# Recognizing a Flavobacterium DKNYY family protein with a nanobody

A surface built from β-strands and their flanking loops poses a mixed chemical problem. Aromatic and aliphatic side chains lie beside charged groups and exposed backbone, so a binder must cover the nonpolar parts while replacing the hydrogen bonds that the polar parts make with water. The target here, a DKNYY family protein from an unclassified Flavobacterium, presents such a surface to a nanobody (VHH).

Target sequence: MKYITILVFLFGLNMFAQDSIVMKQSKSVMFSNWYVFYADSTFKHYFQTDDGQMWFGVGNYEDKGRKRILKFKDPDLNFKWIVKAHYESNFERILTRKKSRFKSKDYYHTSRRKFVYFEPVKKQ

Starting nanobody: DVQLQASGGGSVQAGGSLRLSCVASQNISSIDFMGWYRQVPGSQRERVALILDEYADYAGSVEGRFTISRDNAKNSIYLQMNNLKPEDSAVYYCRAFLRGSYWGQGTQVTVSS

Co-folded model of the target and the binder:
């Protein structure tokens, strides 16, 4: 019993370090818009403009068919200006899988189109 | 509360290289992301490069010429700047994000034609 507990703990640490997938908004010349998805169904979100303004969020995601449903946690008081201004009601977003990309509503009005796309970022 | 110290700026001729360093006051593995920004007098500060875990993102004007990297053992990030152009001349700032934004003091890069 003790050996099983130790192995689960070590595997958990390794999975966390190795199982992230980063998705970046394509055609993002004047900004950076990233989702980081972890194997434990958590995510981080980073949006920043080239002048250094930044929006940060964290939460959990669930996959239902081709949809990835993101549920943002309530903002940390230290991040309230970053998170509160830019999330939809109930802090939810929906990404729709299109082959290797996600199709998303343009929550930050970065383009004149209704939808934007996120592409996987290659590990460096 | 993160303290950042940037260094490595200087003057070079166009086509030259420089390597910027930024040392953090705490373990950078606990920092959400770090990056480099630059500012020319009279303009807004602009993003140059961002590093998060193993992933990097670059401004289009520097992609292919600049490389951001991280050394957790030295608590540092670096910006290798190759094939420098006069338009790369600016004050370069490092930034860390950990429940808030923290900025280092700038380091001047000057590229002459």
């Amino acid at each position: 019993m003790k050996y099983i507990t130790i192995l689960v703990f070590l595997f958990g640490l390794n999975m966390f370090a190795q199982d992230s997938i980063v998705m970046k908004q394509s055609k993002s010349v004047m900004f950076s818009n990233w989702y980081v998805f972890y194997a434990d169904s958590t995510f981080k979100h980073y949006f920043q403009t080239d002048d250094g303004q930044m929006w940060f969020g964290v939460g959990n995601y669930e996959d239902k068919g081709r949809k990835r449903i993101l549920k943002f946690k309530d903002p940390d008081l230290n991040f309230k200006w970053i998170v509160k201004a830019h999330y939809e009601s109930n802090f939810e977003r929906i990404l729709t899988r299109k082959k290797s990309r996600f199709k998303s509503k343009d929550y930050y009005h970065t383009s004149r189109r209704k939808f934007v796309y996120f592409e996987p970022v290659k590990k460096q | 509360d993160v303290q950042l110290q940037a260094s490595g700026g200087g003057s070079v001729q166009a086509g030259g290289s420089l390597r910027l360093s930024c040392v953090a006051s705490q373990n950078i593995s606990s920092i959400d992301f770090m990056g480099w920004y630059r500012q020319v007098p009279g303009s807004q500060r602009e993003r140059v490069a961002l590093i998060l875990d193993e992933y990097a993102d670059y401004a289009g004007s520097v992609e292919g010429r600049f490389t951001i990297s991280r050394d957790n053992a030295k608590n540092s990030i670096y910006l290798q700047m190759n094939n420098l152009k006069p338009e790369d001349s600016a004050v370069y700032y490092c930034r860390a994000f950990l429940r808030g934004s923290y900025w280092g003091q700038g380091t001047q890069v000057t590229v002459s034609s």

Residues are numbered sequentially along each chain, not by an antibody scheme. All structures and outcomes come from computation, and none from experiment.

In the starting model, CDR1 lies against the target's K44, Y46 and M54. CDR2 meets the target's W34 and C-terminal tail, CDR3 reaches toward its F79, and framework residues engage its D50 loop. Each design is made from and compared with the reference, the best design so far, which is initially the starting nanobody.

## Design 1: F33P and A56V

The binder's F33, in CDR1, rests on the target's Y46 and M54, while A56, in CDR2, only grazes the target's W34, V121 and Q124. With F33P and A56V, predicted binding weakens sharply, and both are dropped. No reliable pose emerges. Proline removes an aromatic ring and a backbone NH, but its effect cannot be separated from valine's.

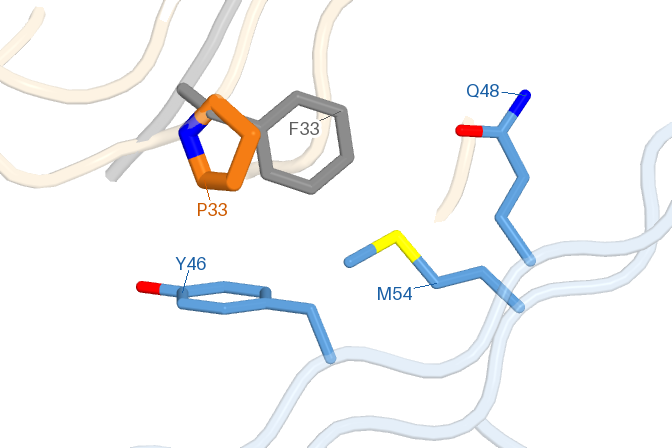
F33P beside target Y46, Q48 and M54, with the old side chain gray, the new one orange and target residues blue. The close-ups each come from a single predicted structure, whose polar contacts are dashed; the text counts only contacts that most of the models share.

## Design 2: F97W

In CDR3, F97 lies against the target's M54, F56, F79 and I82. F97W appears detrimental to predicted binding and is rejected. The binder's placement becomes uncertain, perhaps because an indole is too large for this space.

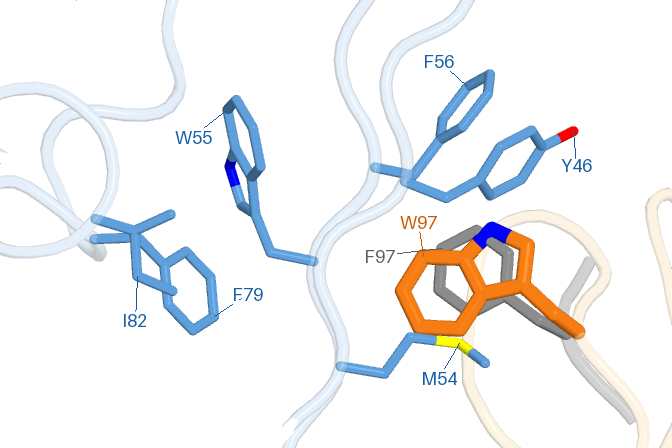
F97W among target M54, F56, F79 and I82.

## Design 3: Y55E

Y55, in CDR2, hydrogen bonds to the target's S20 backbone and touches its V22, W34, V121, K122 and K123. Should Y55E be adopted, the target is expected to be held far more weakly, so tyrosine stays. No dependable geometry results. Despite the nearby lysines, a carboxylate probably cannot repay the lost ring packing.

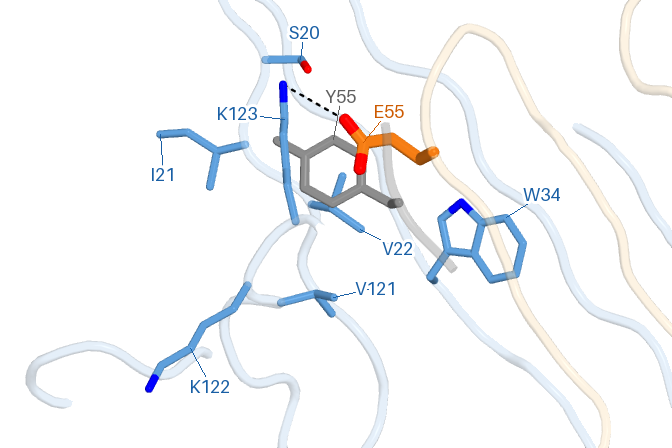
Y55E with target S20, V22, W34 and V121 to K123.

## Design 4: F97Y

This substitution adds a hydroxyl to the CDR3 ring that meets the target's M54, F56, F79 and I82. With F97Y, computed binding weakens, and the reference stands. The pose is unresolved, but a longer ring system with a polar tip may fit poorly among these nonpolar neighbors.

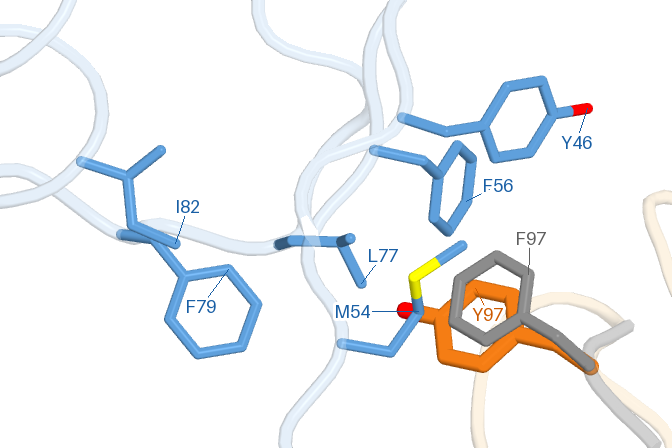
F97Y near target M54, F56, L77, F79 and I82.

## Design 5: Y55W

Tryptophan replaces the CDR2 tyrosine that links the target's S20 backbone to its tail. Y55W appears detrimental to modelled binding and is set aside. Its contacts cannot be assigned with confidence. An indole keeps aromatic character but presumably cannot reproduce the phenol's shape and hydrogen bond.

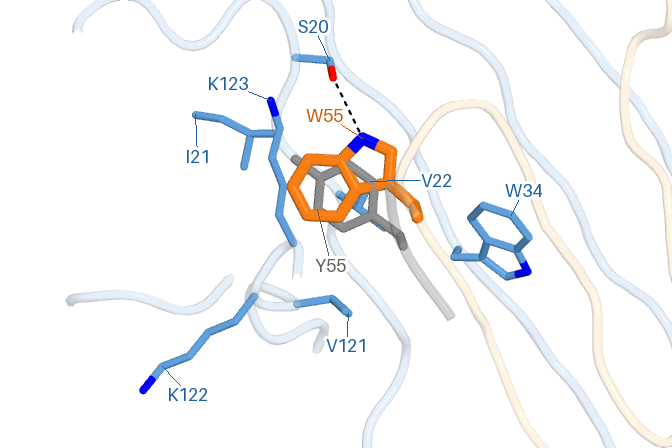
Y55W with target S20, V22, W34 and V121 to K123.

## Design 6: L52W and R99V

L52, in CDR2, contacts the target's V36 and Y46, and R99, in CDR3, leans on the target's F79. Should L52W and R99V be adopted, the predicted hold on the target will be much weaker, so neither is kept. No convincing pose is found. Crowding at position 52 and lost reach at position 99 are both plausible causes.

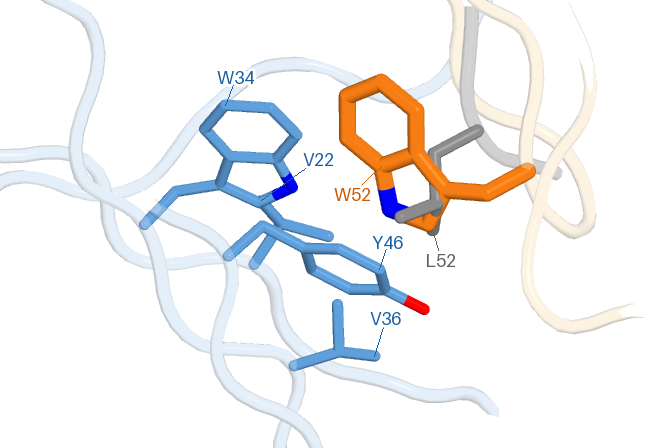
L52W beside target V22, W34, V36 and Y46.

## Design 7: G100W

G100, in CDR3, has no side chain and only brushes the target's F79. With G100W, predicted binding improves, and this design becomes the reference.

The new indole lies on the target's K80 and W81, probably burying surface that glycine leaves exposed. The wider interface also adjusts. The binder's D32 gains a hydrogen bond to target Y46, and its F33 trades target M54 for W34, while its Y37 and R47 lose hydrogen bonds to target Q48 and D50, respectively.

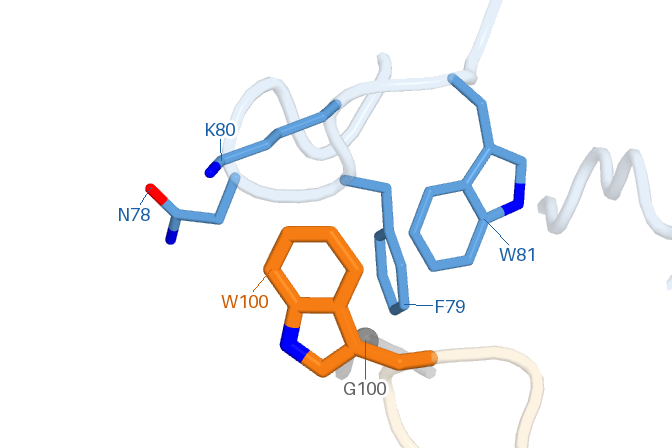
G100W alongside target N78, F79, K80 and W81.

## Design 8: F33I

The binder's F33 now sits against the target's W34 and Y46. F33I appears detrimental to computed binding, so phenylalanine remains. The complex is poorly defined, but the outcome suggests that a branched aliphatic group cannot replace a flat ring beside these aromatics.

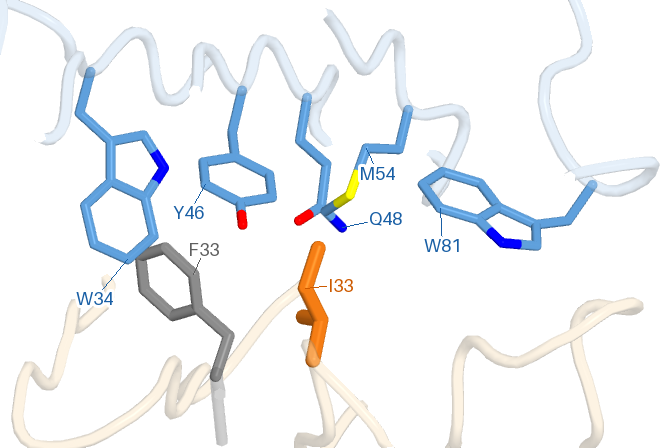
F33I with target W34, Y46, Q48, M54 and W81.

## Design 9: D53G and E54D

In CDR2, D53 has no lasting target contact, and E54 makes a backbone-to-backbone hydrogen bond with the target's Q124. Should D53G and E54D be adopted, the target is predicted to be held more tightly, and both join G100W in the reference.

G53 likewise has no steady partner, and D54 keeps the same bond, so local contacts do not explain the gain. Farther away, the binder's R95 picks up target Q48, its F97 picks up target F47, and its W100 shifts from target K80 to F79. A more relaxed CDR2 turn is possible, but neither substitution can be credited alone.

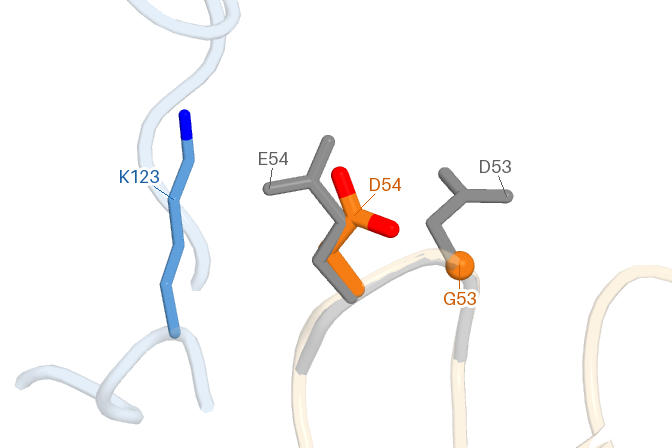
D53G and E54D near target K123.

## Design 10: D57M

D57, in CDR2, forms a salt bridge with the target's K24 and touches its W34. With D57M, modelled binding weakens greatly, and aspartate is retained. No trustworthy pose remains, probably because a neutral thioether cannot replace the charge pair.

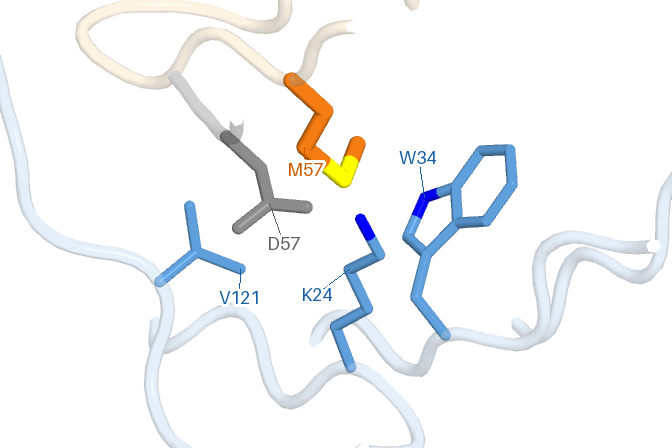
D57M beside target K24, W34 and V121.

## Design 11: F97S

The binder's F97 now contacts the target's Y46, F47, Q48, M54 and W55. F97S appears beneficial to predicted binding and enters the reference.

Serine hydrogen bonds to target Q48 and still touches M54. The binder's F33 and R95 also gain contacts with target Q48 and G52, respectively. A small polar residue may let its neighbors settle closer, consistent with the earlier losses for larger rings here.

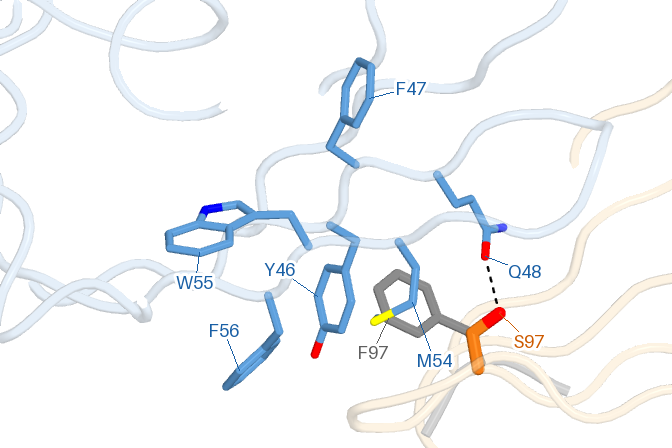
F97S with target Y46, F47, Q48, M54 and W55.

## Design 12: S97L

Leucine replaces the CDR3 serine that bonds to the target's Q48 and touches its M54. Should S97L be adopted, the target is expected to be held more weakly, so serine stays.

Leucine keeps the M54 contact but cannot make the hydrogen bond. The binder's R95 bonds to target Q48 instead, while losing the target's Q53 backbone. Serine thus seems to support a polar network that is worth more than extra nonpolar bulk.

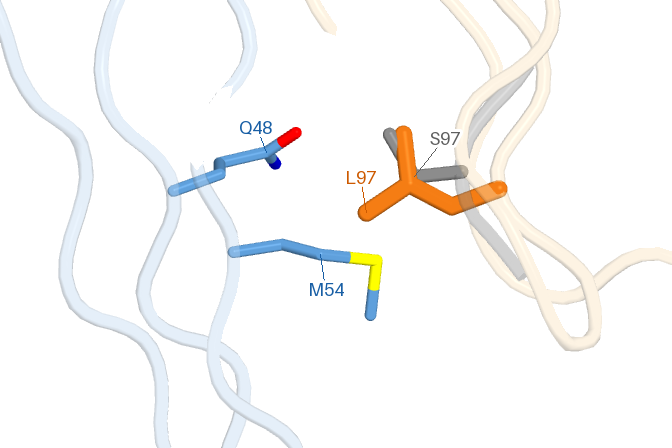
S97L beside target Q48 and M54.

## Design 13: Y55M

The binder's Y55 still bonds to the target's S20 backbone and lies against its V22 and V121 to K123. With Y55M, computed binding falls steeply, and the reference is unchanged. The variant has no reliable pose. Like glutamate, methionine fares worse than its reference by a wide margin, suggesting that the ring matters as well as the hydroxyl.

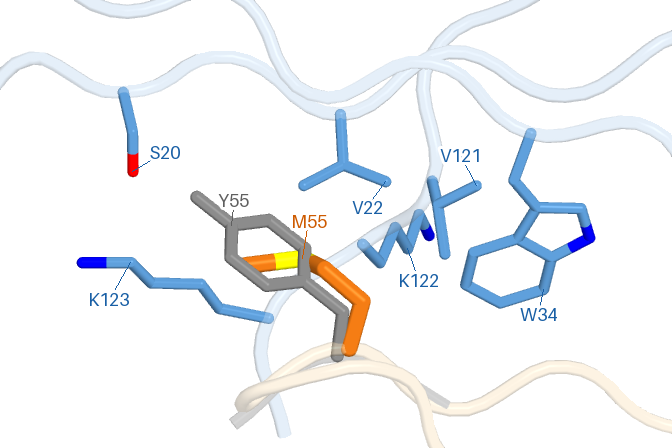
Y55M laid onto the reference pose, with target S20, V22, W34 and V121 to K123.

## Design 14: L50F

L50, in CDR2, touches the target's W34. L50F appears strongly detrimental to predicted binding and is discarded. Phenylalanine still meets W34, but the binder's F33 leaves the target's W34 and Y46 for M54. The larger side chain probably displaces its neighbor from a favorable seat.

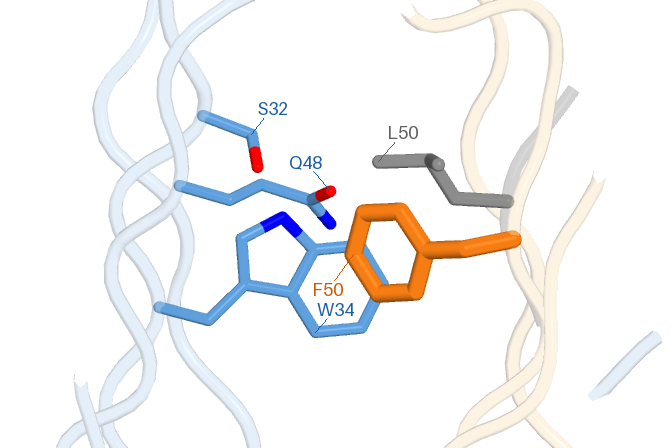
L50F near target S32, W34 and Q48.

## Design 15: L52I and R95Y

The binder's L52 contacts the target's W34, V36 and Y46. R95, in CDR3, hydrogen bonds to the target's backbone at T49, G52 and Q53. Should L52I and R95Y be adopted, the modelled hold will be far weaker, so both are rejected. The pose is indeterminate. Tyrosine is unlikely to match arginine's spread of hydrogen bond donors, though altered branching at position 52 may also contribute.

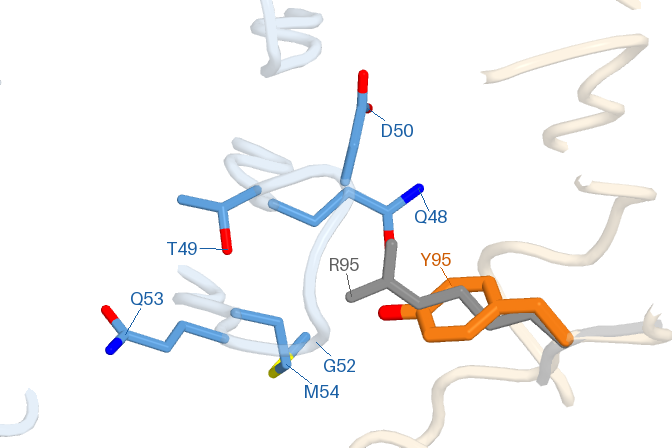
R95Y laid onto the reference pose, with target Q48, T49, D50, G52 and Q53.

## Design 16: F33A

The binder's F33 now spans the target's W34, Y46 and Q48. With F33A, predicted binding weakens markedly, and the reference stands. No clear pose is obtained, but a methyl group presumably leaves this aromatic patch uncovered.

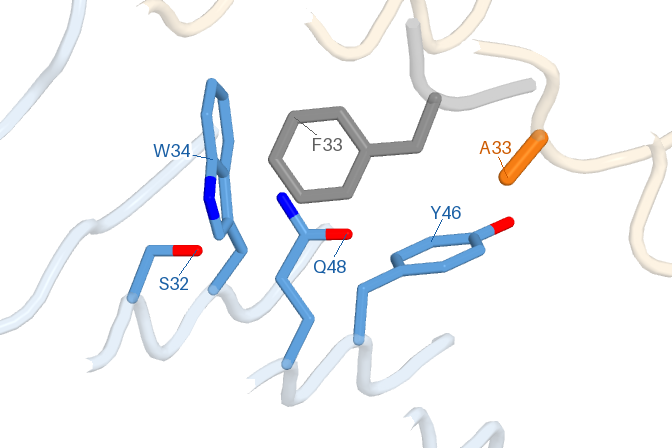
F33A with target S32, W34, Y46 and Q48.

## Design 17: F33T and S97P

The binder's F33 covers target W34, Y46 and Q48, while its S97 bonds to Q48 and touches target M54. Together, F33T and S97P appear highly detrimental to computed binding and are dropped. Threonine retains only Y46, and proline loses the hydrogen bond and scarcely reaches M54. Either loss could account for the decline.

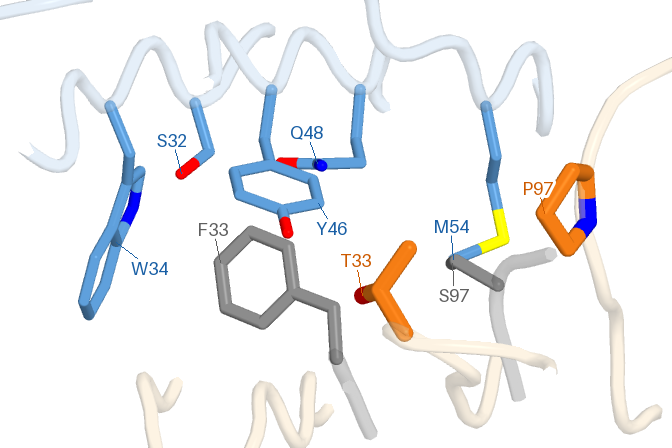
F33T and S97P with target W34, Y46, Q48 and M54.

## Design 18: S101R

S101, in CDR3, sits against the target's G52 and hydrogen bonds to its backbone. Should S101R be adopted, the target is predicted to be held more weakly, so serine is kept. Arginine finds no stable partner, and the hydrogen bonds from binder R95 to target Q53 and from binder S97 to target Q48 disappear. It is probably too long for this close approach.

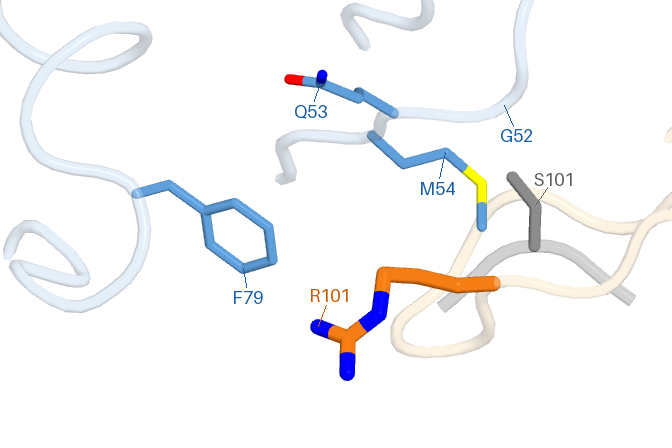
S101R near target G52, Q53, M54 and F79.

## The resulting nanobody

Design 11, carrying D53G, E54D, F97S and G100W, is the best overall. Its predicted binding is far better than that of the starting nanobody, although its interface is modelled with only moderate confidence.

Final sequence: DVQLQASGGGSVQAGGSLRLSCVASQNISSIDFMGWYRQVPGSQRERVALILGDYADYAGSVEGRFTISRDNAKNSIYLQMNNLKPEDSAVYYCRASLRWSYWGQGTQVTVSS

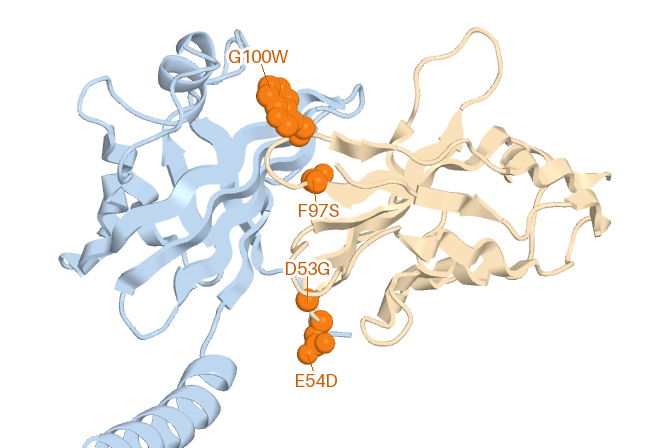
The final complex, with the target pale blue, the binder pale orange and side chains that differ from the start as orange spheres.

## What this target asks of a binder

Over the target's W34 and Y46, the predictions favor phenylalanine at binder position 33, flanked by leucines at 50 and 52, though position 52 is never varied alone. They favor tyrosine at 55 to join the target's S20 backbone and tail, and aspartate at 57 to pair with its K24. Glycine at 53 and aspartate at 54 are supported as a pair.

Along the target's Q48 to Q53, the favored chemistry is hydrogen bonding, supplied by serines at binder positions 97 and 101 and probably by arginine at 95. Added bulk is favored at position 100, where tryptophan reaches the target's F79 to W81 segment. The predictions disfavor removing the rings at 33 and 55, neutralizing 57, and placing larger side chains at 50, 55, 97 or 101.